The target is the FAD-dependent urate hydroxylase HpyO/Asp monooxygenase CreE-like FAD/NAD(P)-binding domain-containing protein from Nostocaceae.

Target sequence: MNSSTLNLNISPVTFAIIGGGFSGSLVAANLLRNATMPLSIKLIERNSEVGRGVAYGTQVNCHLLNVPAGKMSAFPDELNHFLNWLHQNGHQEVTAATFVPRQVYGDYVQATLKEAEVNAPANVRLERIVDKAIAIETTTHSTTVYLSSGQRLYVKKLY

Starting nanobody sequence: QVQLVESGGGLVQPGGSLRLSCAASRSIFGFPAMGWYRQAPGKERESVASHYFGGSTDYADSVKGRFTISRDNAKNTVYLQMNSLKPEDTAVYYCTTIDFGGEIVSWGQGTQVTVSS

Here is the predicted structure of the unmutated complex.
């Protein structure tokens, strides 16, 4: 019987994020940065891609986003976070009203997620799972995510 | 894919208030924008209010000062508080999610708001 204090069945709460794209990566970054309790964060992506669309990741500079840069901060409490990152990363000319290429925003999202991972407390961890969510079973108190590999995830919250 | 269900519509007299709710089937936290559109009889759908991930909001000129959009991420819900309602606000109100490309990727089924004496 494992009786150490490190083997408590009440350790990190599990949250799952289905889909890695920009949205999933931003959710992960916010959870990593703002967690007030131990968390196990499972980011479930169907492909081994790193949160960019493989089919469209090469459409550099000609595929602009339709949301202005000033409204695209990764963090609600730092409204200028993306603008400041842009200015620190070679895009000094960009203003809050500027629409930026999708690839530039992708670079920001990846950098932001990496920094959040590095800065997270030891008891807040991200796991990337390459698999497909095929079924979700929700009860009043829990959610089970069924993966195509046969794996089941028992999660407190699903994104 | 997120499912959106609006509620809170109804019949109200001019000058009255309603609060619309939009419940999402999964977390709304990661969406770059959530919004409300409306379609009045014989008119095209128009944007009413948008709430961006970073906390900024936009409103149509016709509703500024009267309507307030807000999010409750813990409840996966977006609200539209509508005050000082006018007959011109009569419409079906739709909740939307907007992706990083600026495209609306989900629509609710709509809730009817009728402002009439």
């Amino acid at each position: 019987m494992n009786s150490s204090t490190l083997n408590l069945n009440i350790s990190p709460v599990t949250f799952a994020i289905i889909g890695g794209g920009f949205s999933g990566s931003l959710v992960a970054a916010n959870l990593l940065r703002n967690a007030t309790m131990p968390l196990s964060i499972k980011l479930i992506e169907r492909n081994s891609e790193v949160g960019r669309g493989v089919a469209y990741g090469t459409q550099v500079n000609c595929h602009l986003l339709n949301v202005p840069a000033g409204k695209m901060s990764a963090f609600p409490d730092e409204l200028n976070h993306f603008l400041n990152w842009l200015h620190q990363n070679g895009h000094q000319e960009v203003t809050a009203a500027t629409f930026v290429p999708r690839q530039v925003y992708g670079d920001y999202v990846q950098a932001t997620l990496k920094e959040a991972e590095v800065n997270a407390p030891a008891n807040v961890r991200l796991e990337r799972i390459v698999d497909k969510a095929i079924a979700i079973e929700t009860t009043t108190h829990s959610t089970t995510v069924y993966l195509s590999s046969g794996q089941r995830l028992y999660v407190k919250k699903l994104y | 894919q997120v499912q959106l269900v609006e509620s809170g519509g109804g019949l109200v007299q001019p000058g009255g208030s309603l609060r619309l709710s939009c419940a999402a089937s999964r977390s709304i936290f990661g969406f770059p924008a959530m919004g409300w559109y409306r379609q009045a009889p014989g008119k095209e759908r128009e944007s009413v209010a948008s709430h961006y991930f970073g906390g900024s909001t936009d409103y149509a000129d016709s509703v500024k000062g009267r309507f307030t959009i807000s999010r409750d991420n813990a409840k996966n819900t977006v609200y539209l508080q509508m005050n000082s309602l006018k007959p011109e606000d009569t419409a079906v109100y739709y909740c939307t999610t907007i992706d990083f490309g600026g495209e609306i990727v989900s629509w609710g089924q709509g809730t009817q708001v009728t402002v009439s004496s």

The interfaces discussed here are model-generated, and the effects on binding are predictions from scoring those models, not laboratory measurements.

The first design carries one swap, S56E, in the second binding loop, CDR2. In the starting nanobody, S56 is a small polar residue resting against the target's K71. According to the prediction, S56E makes the binder worse at holding the target, so the starting sequence remains the parent. The modelled pose is too uncertain to give contacts for E56. An acid near a lysine looks attractive on paper, but the binder's D58 already forms a salt bridge with K71, and a second negative charge close by may be more burden than help.

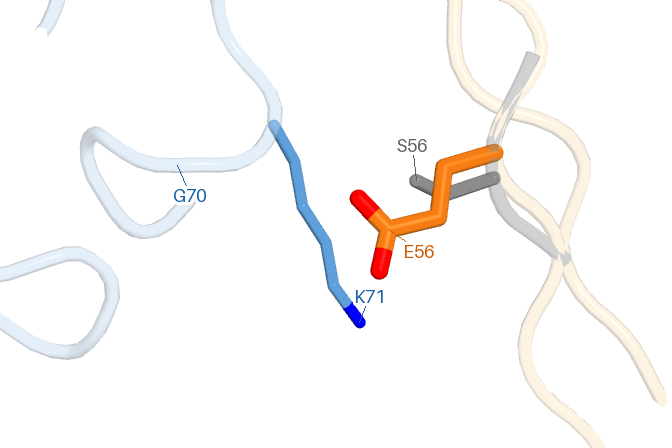
Close-up of S56E beside the target's G70 and K71, with the old side chain in gray, the new one in orange and the target's residues in blue. The close-ups each come from a single predicted structure, whose polar contacts are dashed; only those that persist from model to model count as bonds in the text.

The next design pairs R26Y in CDR1 with G102N in CDR3. In the parent, R26 only grazes the target's Y159, and G102 makes equally slight contact with the target's N66 and V67. When R26Y+G102N is applied, contact with the target should weaken greatly, and the parent stands. No reliable pose shows where the new side chains go. Both are bulkier or differently shaped than what they replace, which may disturb a close fit, but the pair cannot say which swap does the harm.

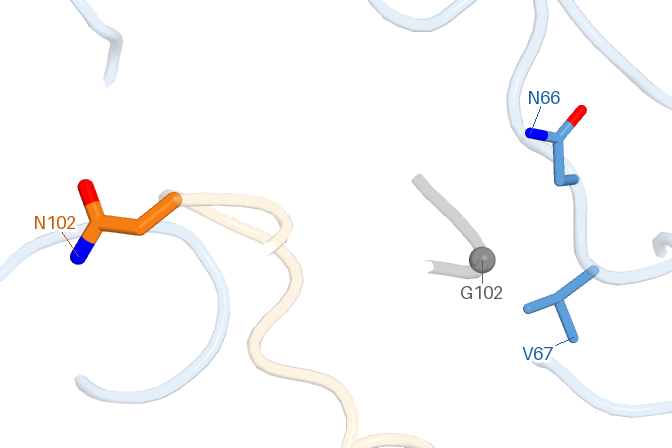
Close-up of G102N, laid onto the earlier design's pose, near the target's N66 and V67.

Now two phenylalanines change together: F29W in CDR1 and F53L in CDR2. The parent's F29 lies against the target's V27 and N30, while F53 covers the target's A74. Under F29W+F53L, the predicted affinity of this binder moves downward, and neither swap is kept. The new contacts cannot be read with confidence. One side chain grows and the other loses its aromatic ring, so a poorer fit at either place could be responsible.

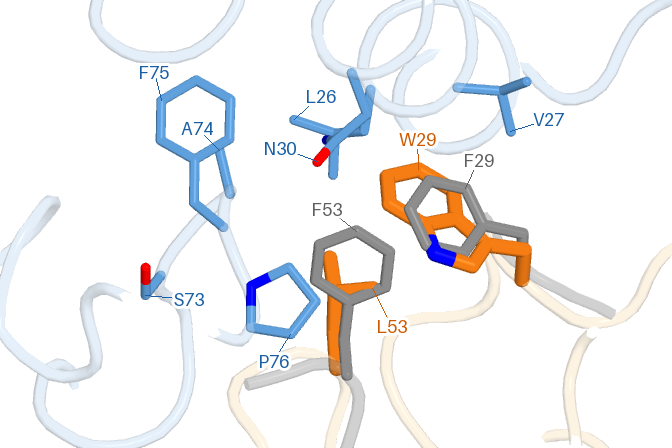
Close-up of F29W+F53L around the target's L26, V27, N30, S73, A74, F75 and P76.

Two CDR1 positions change in the following design, G30M+P32L. The parent's G30 has no side chain to offer, but its backbone hydrogen-bonds to the target's S23; P32 just reaches that same serine. The binder with G30M+P32L should bind the target more avidly than the running best, and it becomes the new parent. M30 keeps the backbone hydrogen bond and adds contact with the target's V27, while L32 settles against the target's V67 and M72. F29 gives up N30 and F100 gives up M72 in exchange. The likely gain is added hydrophobic surface, though the pair does not divide the credit.

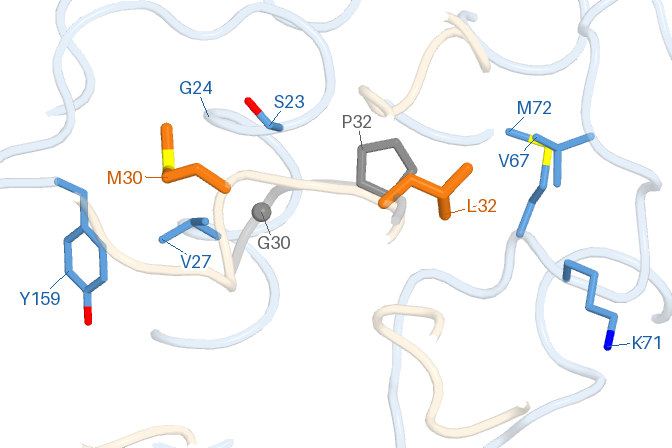
Close-up of G30M+P32L with the target's S23, G24, V27, V67, K71, M72 and Y159.

On this new parent, R26I in CDR1 is joined by G54L in CDR2. R26 still touches the target's Y159 only lightly, and G54 sits at the margin of the target's P76 and L79. The R26I+G54L variant's grip on the target is, by prediction, far looser than before, and the parent is unchanged. Its pose is not dependable enough to list new contacts. Both swaps put a greasy, branched side chain where contact was slight; leucine may be too large for the space glycine leaves, but the effects are not separated.

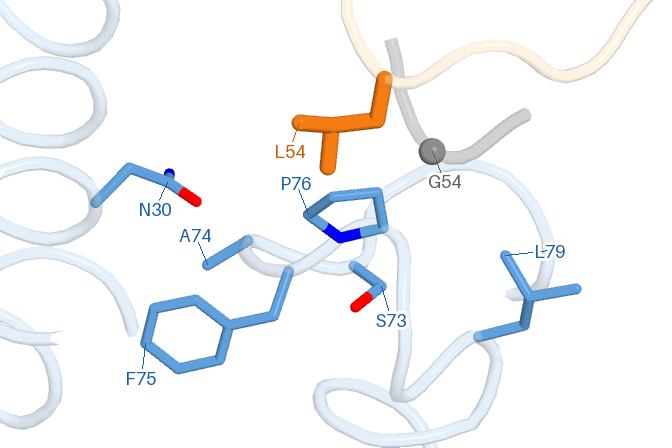
Close-up of G54L near the target's N30, S73, A74, F75, P76 and L79.

F100H tests the centre of CDR3. In the parent, F100 is surrounded by the target's F22, S23, L26 and Y105. The complex formed by the target and the binder bearing F100H is likely no different from the running best, so F100 stays in the parent. H100 still meets F22, S23 and Y105 and gains a hydrogen bond to S23, but it loses L26. A plausible reading is that the polar gain and the hydrophobic loss roughly cancel.

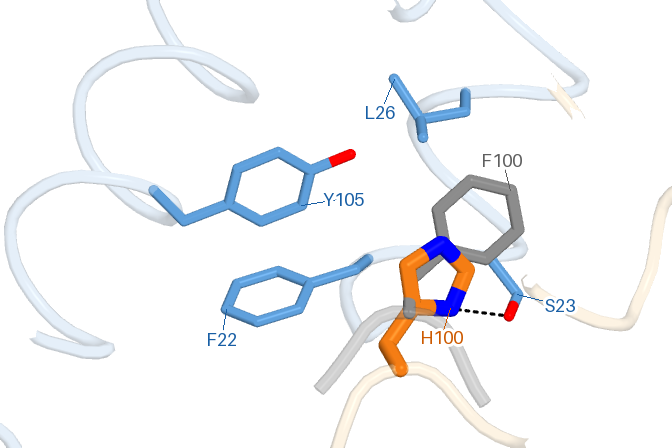
Close-up of F100H among the target's F22, S23, L26 and Y105.

The single swap M30G returns position 30 to glycine while leaving L32 in place. In the parent, M30 combines its backbone hydrogen bond to the target's S23 with side-chain contact on V27. According to the prediction, M30G makes the binder worse at holding the target, and M30 is retained. The backbone hydrogen bond survives, but the contact with V27 goes. F29 regains the target's N30 and F53 reaches F75, evidently without making up the difference. This isolates a benefit for methionine's side chain at position 30.

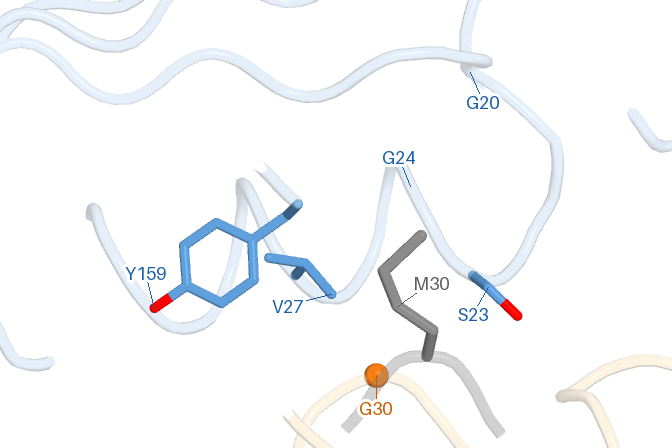
Close-up of M30G by the target's G20, S23, G24, V27 and Y159.

F53L now appears alone. The parent's F53, in CDR2, lies over the target's A74 and P76. When F53L is applied, contact with the target should weaken, so F53 is kept. L53 turns up against the target's L26 instead, with A74 and P76 no longer covered. Leucine is hydrophobic too, so the likely shortfall is the broad, flat surface of the aromatic ring.

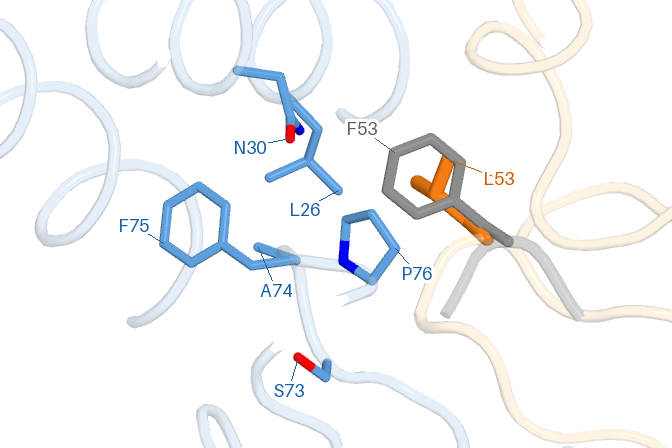
Close-up of F53L near the target's L26, N30, S73, A74, F75 and P76.

The next design joins M30N in CDR1 to Y52D in CDR2. The parent's M30 holds S23 through its backbone and V27 through its side chain; Y52 lies across the target's V67 and K71. Under M30N+Y52D, the predicted affinity of this binder moves sharply downward, and the parent remains. The model offers no trustworthy view of the new contacts. Two hydrophobic surfaces are exchanged for small polar or charged groups, and an acid's possible attraction to K71 apparently does not compensate.

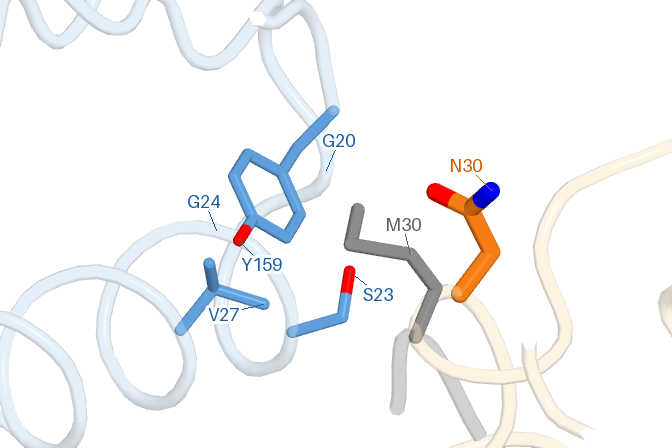
Close-up of M30N with the target's G20, S23, G24, V27 and Y159.

F29M replaces an aromatic ring in CDR1 with a flexible, unbranched side chain. Since the changes at positions 30 and 32, the parent's F29 has only brushed the target's V27. The binder with F29M should bind the target more avidly than the running best, and it is the new parent. M29 makes firmer contact with V27, while M30 picks up the target's G24 and F100 recovers M72. Methionine's flexibility probably lets it fit beside V27 more easily than the rigid ring does.

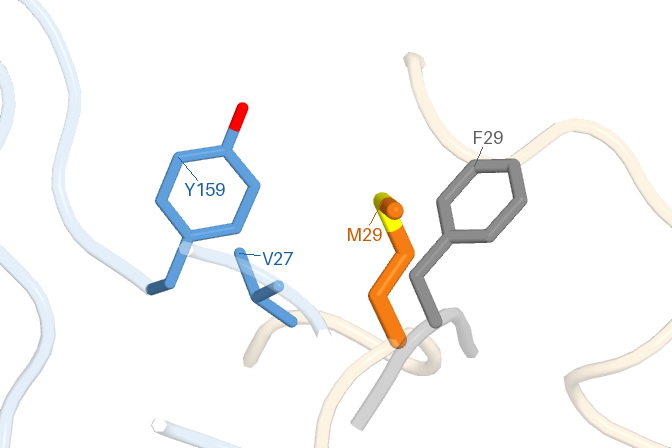
Close-up of F29M beside the target's V27 and Y159.

Two neighbours in CDR2 change next, as Y52F+F53R. The parent's Y52 covers the target's V67 and K71, and F53 now touches L26, V27 and A74. The Y52F+F53R variant's grip on the target is, by prediction, much looser than before, so both swaps are dropped. F52 keeps both of its predecessor's contacts, but R53 reaches only P76. Further away, M30 moves onto V27 and leaves G24, M29 loses V27, and S56 loses K71. A charged side chain in a hydrophobic setting is the likelier problem, although Y52F is not tested separately here.

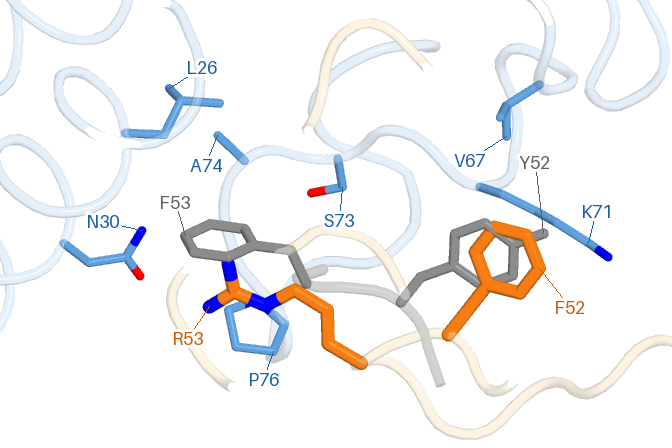
Close-up of Y52F+F53R around the target's L26, N30, V67, K71, S73, A74 and P76.

F53R returns in other company, as F53R+S56E. In the parent, F53 rests on the target's L26, V27 and A74, and S56 on K71. The complex formed by the target and the binder bearing F53R+S56E is likely far looser than with the running best, which is left as it was. R53 makes only faint contact with N30, A74 and P76, and E56 does little more with G70 and K71. M29 also loses V27, and the backbone hydrogen bond from T57 to K71 disappears. Lost hydrophobic contact at position 53 probably contributes, but the shares remain mixed.

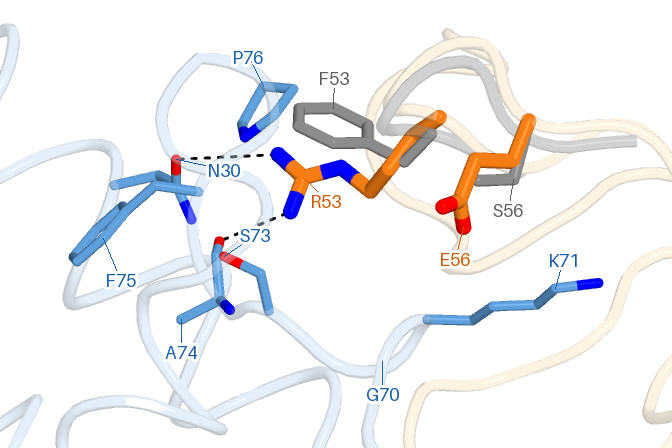
Close-up of F53R+S56E, with the old binder laid onto the new pose, near the target's N30, G70, K71, S73, A74, F75 and P76.

G54I puts a branched side chain on a CDR2 glycine. The parent's G54 lightly touches the target's S73, F75, P76 and L79. According to the prediction, G54I makes the binder worse at holding the target, so the glycine stays. Yet I54 itself gains real contact with K71, S73, P76 and L79. Around it, F53 trades L26 for P76, M29 loses V27, and M30 exchanges G24 for V27. The added bulk may cost more by disturbing its neighbours than it earns.

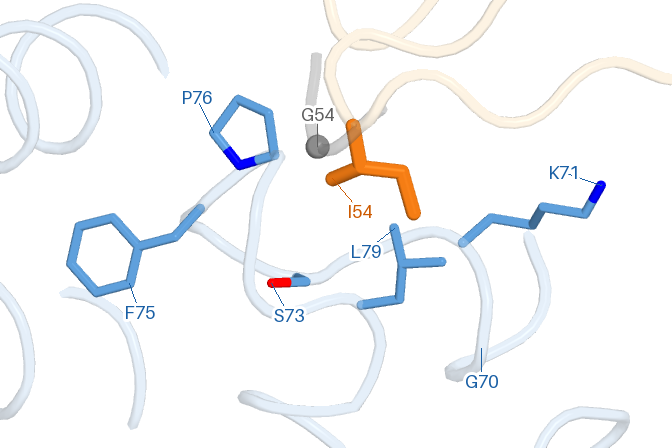
Close-up of G54I with the target's G70, K71, S73, F75, P76 and L79.

F100Y keeps the aromatic ring in CDR3 and adds a hydroxyl group. The parent's F100 touches the target's F22, S23, L26, M72 and Y105. When F100Y is applied, contact with the target should strengthen, and Y100 enters the new parent. Y100 retains every one of those contacts except L26, and no new hydrogen bond is seen. The contact list therefore does not explain the gain; a ring with some polar character may simply suit this mixed surface.

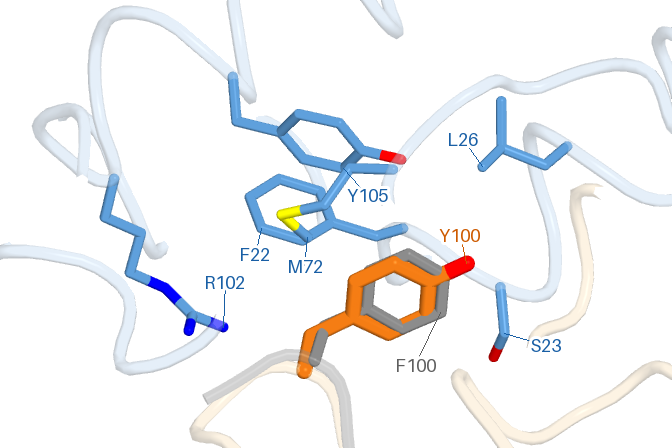
Close-up of F100Y among the target's F22, S23, L26, M72, R102 and Y105.

Y52F+S56E alters two CDR2 residues that both touch the target's K71; Y52 also covers V67. Under Y52F+S56E, the predicted affinity of this binder moves downward, and the parent is kept. Every one of these contacts persists, so the contacts alone do not account for the loss. The added acid near D58 is one possible cause, and the missing tyrosine hydroxyl is another.

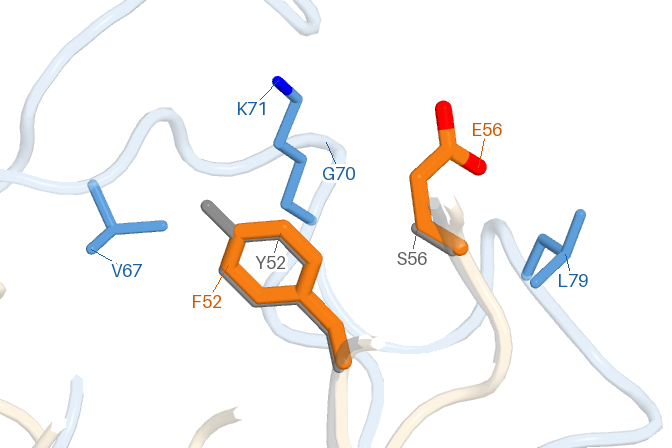
Close-up of Y52F+S56E near the target's V67, G70, K71 and L79.

M29S shortens the CDR1 side chain that rests on the target's V27 and makes it polar. The binder with M29S should bind the target less avidly than the running best, so M29 stays. S29 only skims S23 and V27. The small hydroxyl group probably cannot replace methionine's hydrophobic reach.

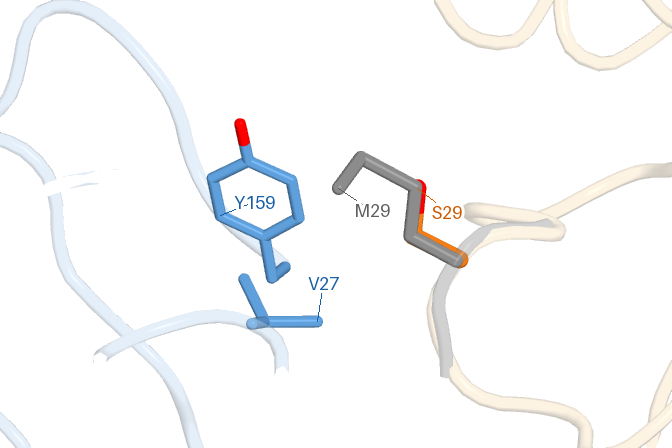
Close-up of M29S beside the target's V27 and Y159.

That was the last design. The best overall is the parent carrying F29M, G30M, P32L and F100Y, predicted to bind far better than the starting nanobody.

Final nanobody sequence: QVQLVESGGGLVQPGGSLRLSCAASRSIMMFLAMGWYRQAPGKERESVASHYFGGSTDYADSVKGRFTISRDNAKNTVYLQMNSLKPEDTAVYYCTTIDYGGEIVSWGQGTQVTVSS

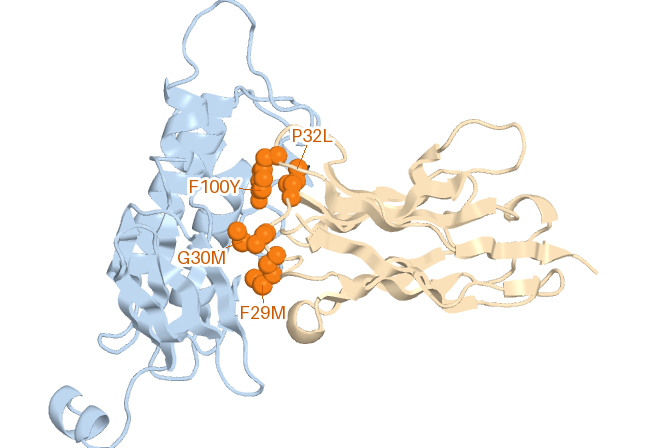
The whole final complex, with the target in pale blue, the binder in pale orange and the side chains that differ from the start as orange spheres.

For this target, the predictions favor a mostly hydrophobic binding surface with a few well-placed polar contacts. In CDR1, methionine is favored at position 29, over phenylalanine and serine, for contact with the target's V27. Methionine also suits position 30, where it outdoes glycine while the backbone holds S23. Leucine at 32 covers V67 and M72, but it arrived with G30M, so its own share is unknown.

In CDR2, position 53 calls for phenylalanine: leucine alone is predicted to be worse, and both pairs containing arginine do far worse. Tyrosine at 52 is best kept, though its replacements were tried only in pairs. Glycine at 54 should stay small, since isoleucine loses ground despite gaining contacts. Around K71, D58 already supplies the salt bridge; S56E is unfavorable alone, and both pairs containing it also lose.

In CDR3, position 100 wants an aromatic side chain, with tyrosine favored over phenylalanine and histidine about equal to phenylalanine. The main things to avoid are charge in place of F53, extra acid beside D58, and bulk at G54. Changes at R26 and G102 also accompany large predicted losses, but only within pairs, so caution there is sensible rather than proven.